Designing a nanobody against a bacterial 4-oxalocrotonate tautomerase domain-containing protein

Target sequence: MPVFQAHLPADRFTSEQKRALGAALPQALNDALGIPAEDQFVTINTHSPDELFLDPSYGDVQRTQDAVIITVLFTAERPLADKRALVQAIAENASVALGIGENDVFIALVPVPRENFSFGHGRLQLAPDVPLA

Starting nanobody, numbered sequentially along its chain: QVQLVESGGGLVQAEGSLRLSCLVSGDVSDIRSMGWYRQAPGKQREFVARINFNGDTLYADSVRGRFTISKDNSKKTLYLQMGSLQPEDTAVYYCRLLASDEYWGQGTQVTVSS

Predicted structure:
Amino acid sequence: MPVFQAHLPADRFTSEQKRALGAALPQALNDALGIPAEDQFVTINTHSPDELFLDPSYGDVQRTQDAVIITVLFTAERPLADKRALVQAIAENASVALGIGENDVFIALVPVPRENFSFGHGRLQLAPDVPLA
Amino acid sequence: QVQLVESGGGLVQAEGSLRLSCLVSGDVSDIRSMGWYRQAPGKQREFVARINFNGDTLYADSVRGRFTISKDNSKKTLYLQMGSLQPEDTAVYYCRLLASDEYWGQGTQVTVSS
Repeated sequence: MPVFQAHLPADRFTSEQKRALGAALPQALNDALGIPAEDQFVTINTHSPDELFLDPSYGDVQRTQDAVIITVLFTAERPLADKRALVQAIAENASVALGIGENDVFIALVPVPRENFSFGHGRLQLAPDVPLA
Repeated sequence: QVQLVESGGGLVQAEGSLRLSCLVSGDVSDIRSMGWYRQAPGKQREFVARINFNGDTLYADSVRGRFTISKDNSKKTLYLQMGSLQPEDTAVYYCRLLASDEYWGQGTQVTVSS
């Protein structure tokens, strides 16, 4: 049950592009790993120029003013092959959704312990009920 | 030991068609996706089209409606049917295969004359 957090520069993308991105990110999990696109959460956040700073050349990647950052919180540590597939799918899908180059798509994969998600009601629905051994 | 060999490039007039092929040699399992990228002189390599393991496709906006990606598992070959070609489509086209590792072909030149 992943959570996607997308951070975009303000006034560079239309409402249609943002909606396309909101669908494209869950679809990337299906494209890469076969995980259904349902049961996923996406936030799309826009930032003024003095609230978003992405290094223009870190890692020998040239970034434009259209650059975005996408963070993915997911429930398990995954093998490198899965992470590689996922970052490629996210880059491709976001590039198409926003009309930007893949050089402008910065991705962080953040594994989160399964029990660290509260779906609501102040409960940890995936935590075990059995006391510690 | 996995190799990707592109073919089918060449010189074509604007509005023409070409079909690119990418032959996969060697044993590879658990293919996650296969796709095409292209690189024009002085530009970064850009995404063209992808087909993932469940058969779903994705196209760059600049080629949607003109290009069709497909694969033939019995021949171990990925295809890109390119129609309504324009001078802006001139580039070296690269085949990519993603499994446990990432594999790239050497590229095939496509030149579209006006």

All structures and outcomes here are computed predictions, and none comes from an assay.

Problem. The starting nanobody has no reliable placement on the target, so none of its residues has a known partner. Should I expect Asp56→Thr/Leu98→Asp, in CDR2 and CDR3, to boost binding?

Solution. No, a decline is predicted. The mutant also lacks a reliable placement, so contacts cannot explain it. The starting design remains the current lead.

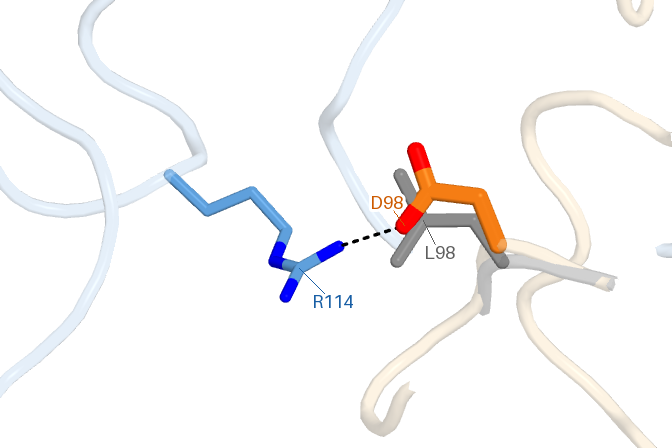
Leu98→Asp near target Arg114, with the old binder laid onto the new pose; old side chains are gray, new ones orange and target residues blue. Only one of the repeated predictions is pictured each time, with dashes for its possible hydrogen bonds; the text counts only contacts that most of the models share.

Problem. Claim: Asn54→Gln, lengthening a CDR2 amide with no known partner, makes a better binder than the current lead. Agree or disagree?

Solution. Disagree; predicted binding is worse. The complex stays too uncertain to show why, and the edit is dropped.

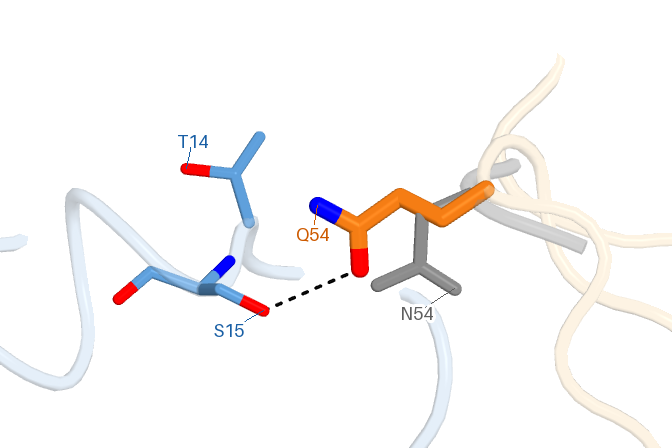
Asn54→Gln near target Thr14 and Ser15, with the old binder laid onto the new pose.

Problem. Say whether Arg50→Thr/Leu98→Ile hurts or helps binding. Neither position, in CDR2 and CDR3 respectively, has established contacts.

Solution. It is predicted to hurt. The mutant loses a positive charge and reshapes a hydrophobic side chain, but no dependable structure emerges to implicate either.

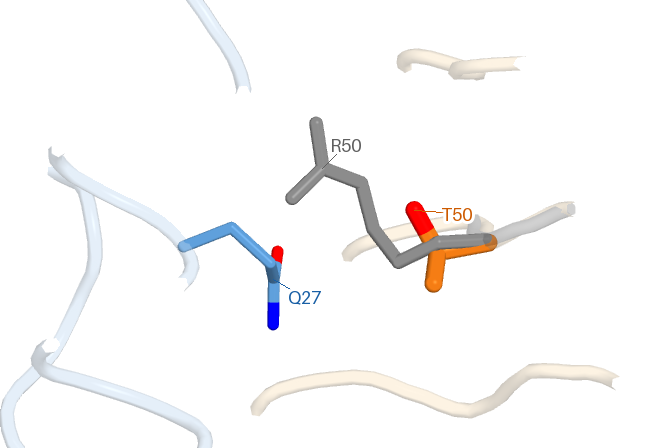
Arg50→Thr near target Gln27, with the old binder laid onto the new pose.

Problem. Leu58→Ser/Leu98→Gln makes a leucine polar in each of those loops, again without known partners. Should I expect a boost?

Solution. No, expect a decline. Losing hydrophobic surface may be the cost, though the placement remains unresolved. The starting design stays.

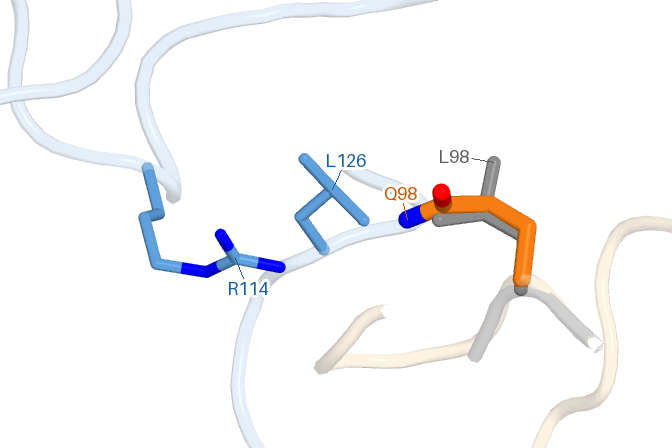
Leu98→Gln near target Arg114 and Leu126, with the old binder laid onto the new pose.

Problem. Claim: Ser100→Arg, replacing a small CDR3 residue that has no defined contact, improves on the current lead. Agree or disagree?

Solution. Agree, it is predicted to bind better and becomes the current lead. A credible complex appears, with a backbone hydrogen bond linking binder Arg100 to target Arg84. That bond does not explain why arginine is preferred, though its charge may suit a neighborhood that includes target Asp82.

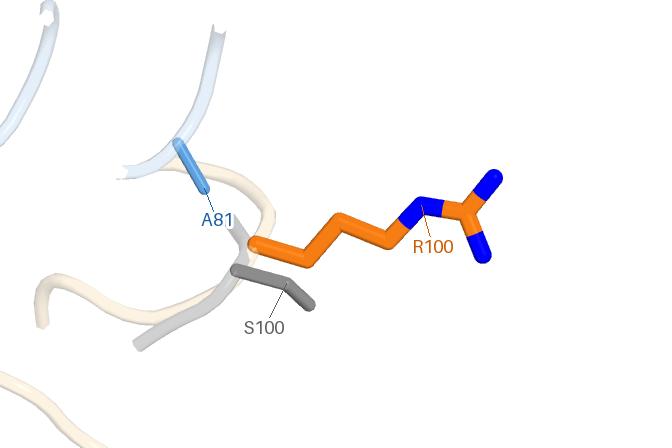
Ser100→Arg near target Ala81.

Problem. In CDR3, binder Asp101 forms a salt bridge with target Arg84, and binder Glu102 hydrogen-bonds to target Gln88. Say whether Asp101→Glu/Glu102→Thr hurts or helps.

Solution. It helps in the prediction, and both edits are carried forward. Yet Glu101 only grazes target Arg84, and Thr102 holds no lasting contact. The gains lie elsewhere: binder Tyr37 hydrogen-bonds to target Gln88, binder Arg96 rests against that same residue, and binder Gln44 meets target Asn103. Binder Asp56 also escapes the like charge of target Asp31. The nanobody seems to settle into a better fit, though neither edit can take sole credit.

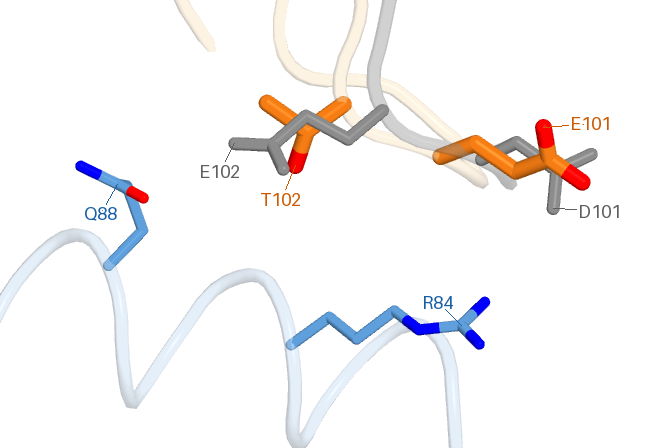
Asp101→Glu/Glu102→Thr with target Arg84 and Gln88.

Problem. Binder Leu58 lies against target Glu92, Asn93 and Val96, while binder Arg100 has its backbone bond to target Arg84. Should I expect Leu58→Tyr/Arg100→Trp to boost binding?

Solution. No, a steep decline is predicted, and the complex is no longer well defined. Tyrosine may crowd the helix that leucine fits, or tryptophan may undo arginine's benefit. The pairing leaves this open, and both edits are dropped.

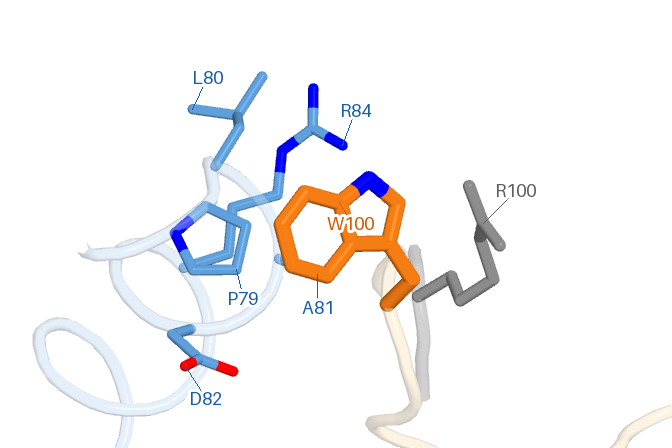
Arg100→Trp near target Ala81, Asp82 and Arg84, with the mutant laid onto the earlier pose.

Problem. Binder Asn54 now brushes target Asn30. Claim: in this setting, Asn54→Gln beats the current lead. Agree or disagree?

Solution. Disagree; modelled binding is worse, so asparagine stays. Gln54 hydrogen-bonds to both the side chain and backbone of target Asn30, but binder Arg50 loses its hydrogen bond to target Asn93. The longer amide may gain its local bonds by shifting CDR2 away from a more useful one.

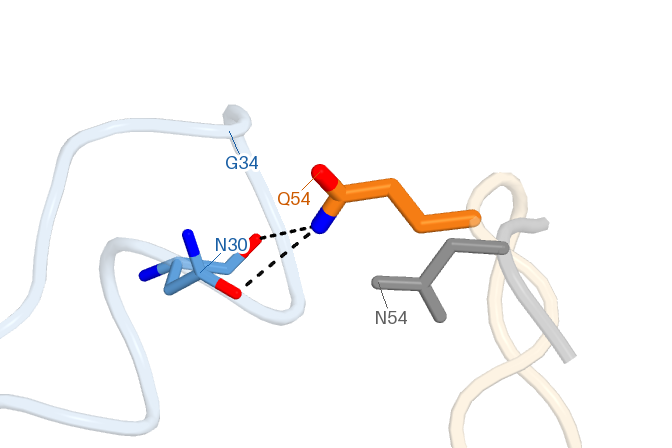
Asn54→Gln with target Asn30 and Gly34.

Problem. Binder Asp56, in CDR2, has no persistent contact with the target. Say whether Asp56→Asn hurts or helps.

Solution. It is predicted to help, and this mutant becomes the current lead. Asn56 lightly touches target Gln27, Asn30 and Asp31, while binder Tyr37 gives up its bond to target Gln88. The likely benefit is electrostatic: asparagine keeps aspartate's shape without bringing a negative charge toward target Asp31.

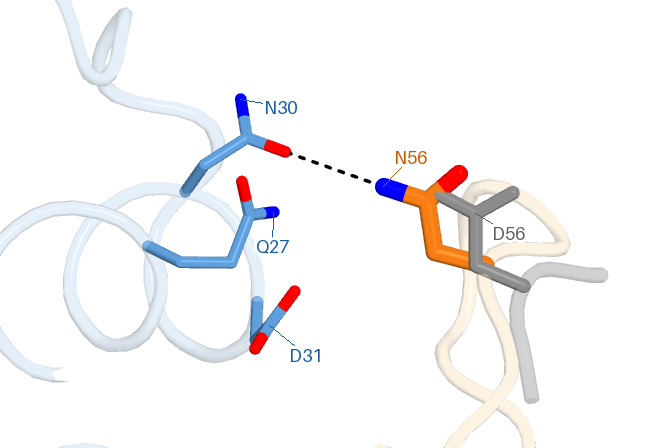
Asp56→Asn with target Gln27, Asn30 and Asp31.

Problem. Binder Leu58 still covers target Glu92, Asn93 and Val96. Should I expect Leu58→Gly to boost binding?

Solution. No, expect a large decline, with no trustworthy placement left. Glycine removes the side chain that covers the target's valine and may also loosen the binder's backbone. Leucine stays.

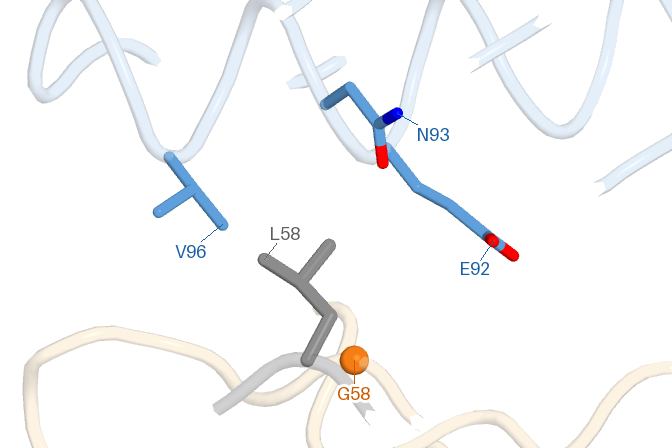
Leu58→Gly with target Glu92, Asn93 and Val96.

Problem. Binder Asn52 sits against target Asp31 and hydrogen-bonds to it, while binder Asn56 skims target Gln27, Asn30 and Asp31. Claim: Asn52→Tyr/Asn56→His makes a better binder. Agree or disagree?

Solution. Disagree; predicted binding is far worse, and the placement becomes uncertain. Rings probably fit poorly where compact amides approach target Asp31, though either edit could be responsible. Neither is kept.

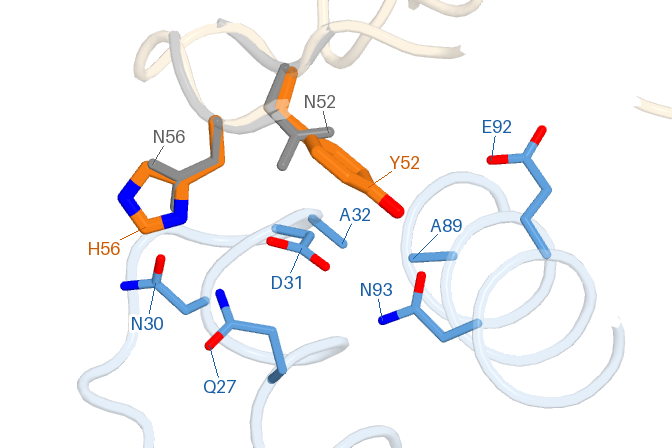
Asn52→Tyr/Asn56→His near target Gln27, Asn30, Asp31 and Asn93, with the mutant laid onto the earlier pose.

Problem. Binder Phe53, in CDR2, makes glancing contact with the target from Asn30 through Gly34. Say whether Phe53→Leu hurts or helps.

Solution. Neither; predicted binding is about the same, and the current lead stands. Leu53 keeps no steady contact, which suggests that the ring contributes little.

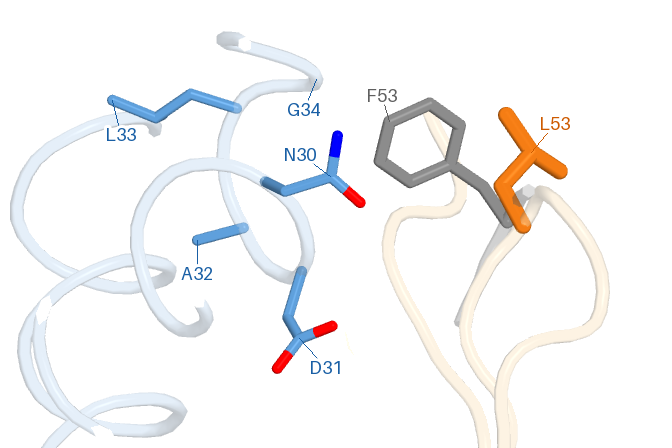
Phe53→Leu with the target stretch from Asn30 to Gly34.

Problem. Binder Tyr59, at the end of CDR2, only just reaches target Val96. Should I expect Tyr59→Asn to boost binding?

Solution. No, a decline is predicted, so tyrosine stays. Asn59 makes the same faint contact, leaving the loss unexplained at the interface. The ring may instead support the nanobody's own structure.

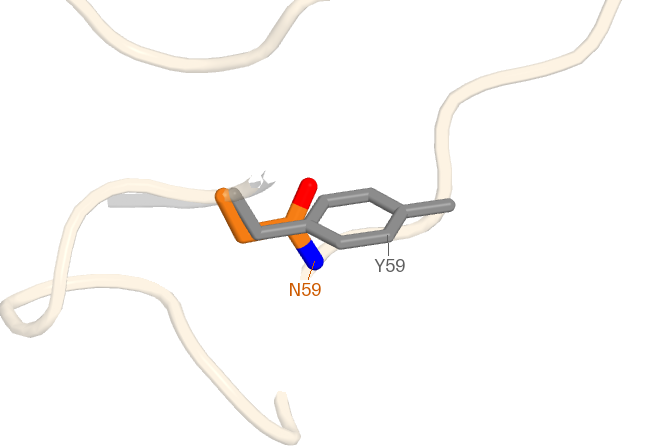
Tyr59→Asn, with no target residue close enough to be drawn.

Problem. Binder Arg50 lies against target Asp31, forms salt bridges with it and target Glu92, and hydrogen-bonds to target Asn93. Binder Phe53 skims target Asn30 through Gly34. Claim: Arg50→Ser/Phe53→Ser improves on the current lead. Agree or disagree?

Solution. Disagree; it is predicted to bind far worse, loses its defined placement and is dropped. Arg50 is the likelier cause, since serine has neither the reach nor the charge to bridge those acids. Still, tolerance of leucine at binder position 53 does not prove that serine is harmless there.

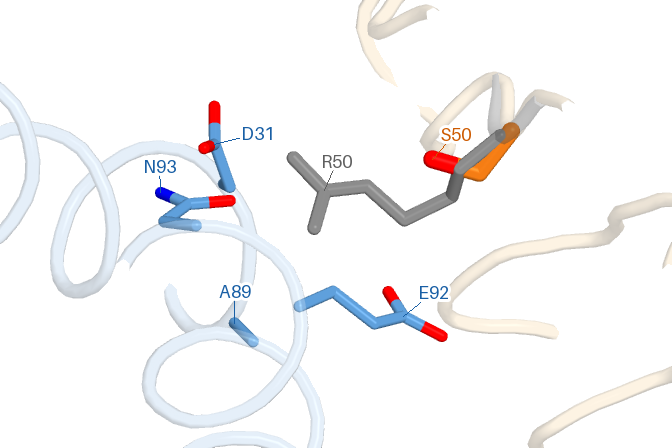
Arg50→Ser near target Asp31, Glu92 and Asn93, with the mutant laid onto the earlier pose.

Problem. Binder Leu98, in CDR3, nestles against target Ala85 and Gln88. Say whether Leu98→Tyr hurts or helps.

Solution. It hurts in the prediction, and leucine is retained. Tyr98 keeps the contact with target Gln88 but loses Ala85, and a new hydrogen bond from binder Thr102 to target Gln88 does not compensate. A branched aliphatic side chain seems to fit over the small alanine better than a long, flat ring.

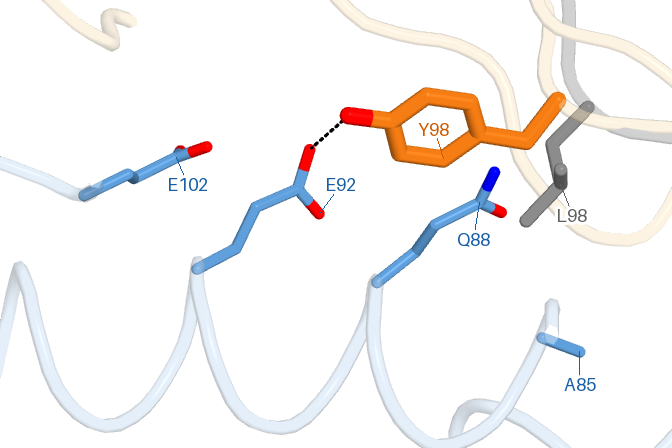
Leu98→Tyr with target Ala85, Gln88, Glu92 and Glu102.

Problem. Among binder Leu58's partners, target Glu92 is acidic, Asn93 polar and Val96 hydrophobic. Should I expect Leu58→Arg to boost binding?

Solution. No, expect a large decline; the mutant has no dependable placement and is dropped. Binder Arg50 already pairs with target Glu92, so another arginine may crowd it while covering target Val96 poorly. Together with the glycine result, this suggests a need for medium-sized hydrophobic bulk.

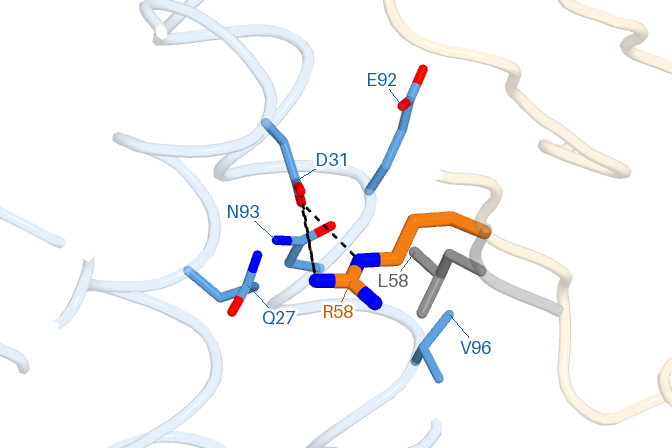
Leu58→Arg with target Asp31, Glu92, Asn93 and Val96.

Problem. Binder Asn56 lightly contacts target Gln27, Asn30 and Asp31. Claim: Asn56→Ser makes a better binder than the current lead. Agree or disagree?

Solution. Disagree; predicted binding is about equal, and asparagine stays. Ser56 grazes only target Asp31. This supports the inference that shedding aspartate's charge matters more than the amide's contacts.

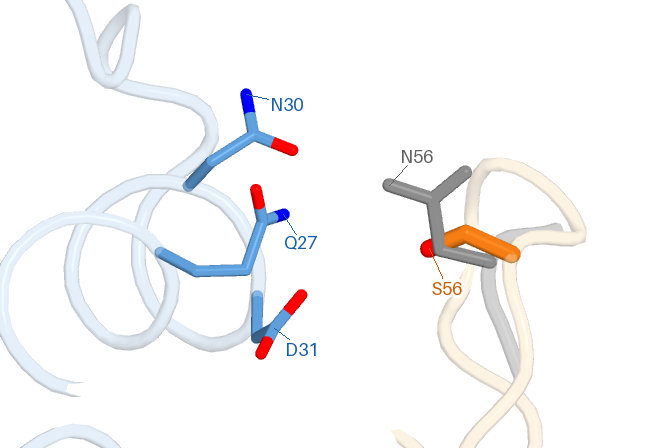
Asn56→Ser with target Gln27, Asn30 and Asp31.

Problem. Binder Arg32, in CDR1, forms a salt bridge with target Asp82 and leans on target Ala85. Say whether Arg32→Met hurts or helps.

Solution. It is predicted to hurt badly, leaving no convincing complex, so arginine stays. Methionine offers a long, flexible chain but no charge, which points to the salt bridge as an anchor.

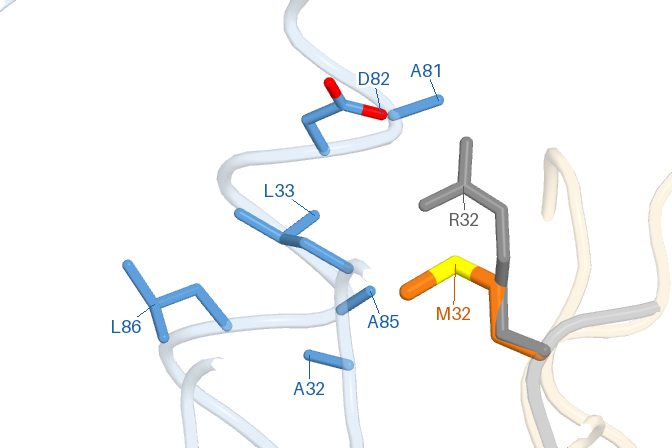
Arg32→Met near target Asp82 and Ala85, with the mutant laid onto the earlier pose.

The best design overall carries Asp56→Asn/Ser100→Arg/Asp101→Glu/Glu102→Thr. It is predicted to bind far better than the start, with a confidently modelled interface.

Final sequence: QVQLVESGGGLVQAEGSLRLSCLVSGDVSDIRSMGWYRQAPGKQREFVARINFNGNTLYADSVRGRFTISKDNSKKTLYLQMGSLQPEDTAVYYCRLLARETYWGQGTQVTVSS

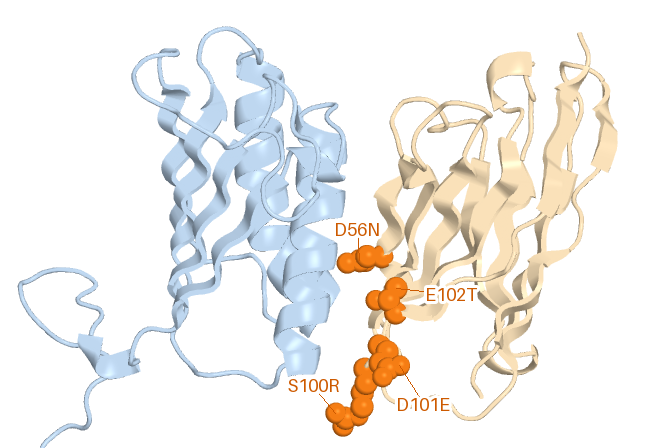
The whole final complex, with the target pale blue, the binder pale orange and side chains that differ from the start as orange spheres.

So what does this target want? The predictions favor positive charges facing the acids on its helices: binder Arg32 at target Asp82, binder Arg50 between target Asp31 and Glu92, and binder Arg96 at target Glu92. They also favor leucines on the helical surface, with binder Leu58 over target Glu92, Asn93 and Val96, and binder Leu98 over target Ala85 and Gln88. From the framework, Phe47 lies against target Glu92 and Val96, and Tyr37 hydrogen-bonds to target Glu92 and Glu102, although these residues, like Arg96, are never varied.

Compact polar side chains are favored in CDR2, where Asn52 hydrogen-bonds to target Asp31, Asn54 hydrogen-bonds to target Asn30, and position 56 does well with asparagine or serine. In CDR3, the predictions favor Arg100, with its backbone bond to target Arg84, and the pair Glu101 and Thr102, which seems to act indirectly.

The predictions argue against a negative charge at binder position 56, removing the charge of Arg32 or Arg50, lengthening Asn54, swapping Tyr59 for asparagine, and trading the interface leucines for much smaller, bulkier or charged residues. A new hydrogen bond is no guarantee of better predicted binding when an existing contact is lost along the way.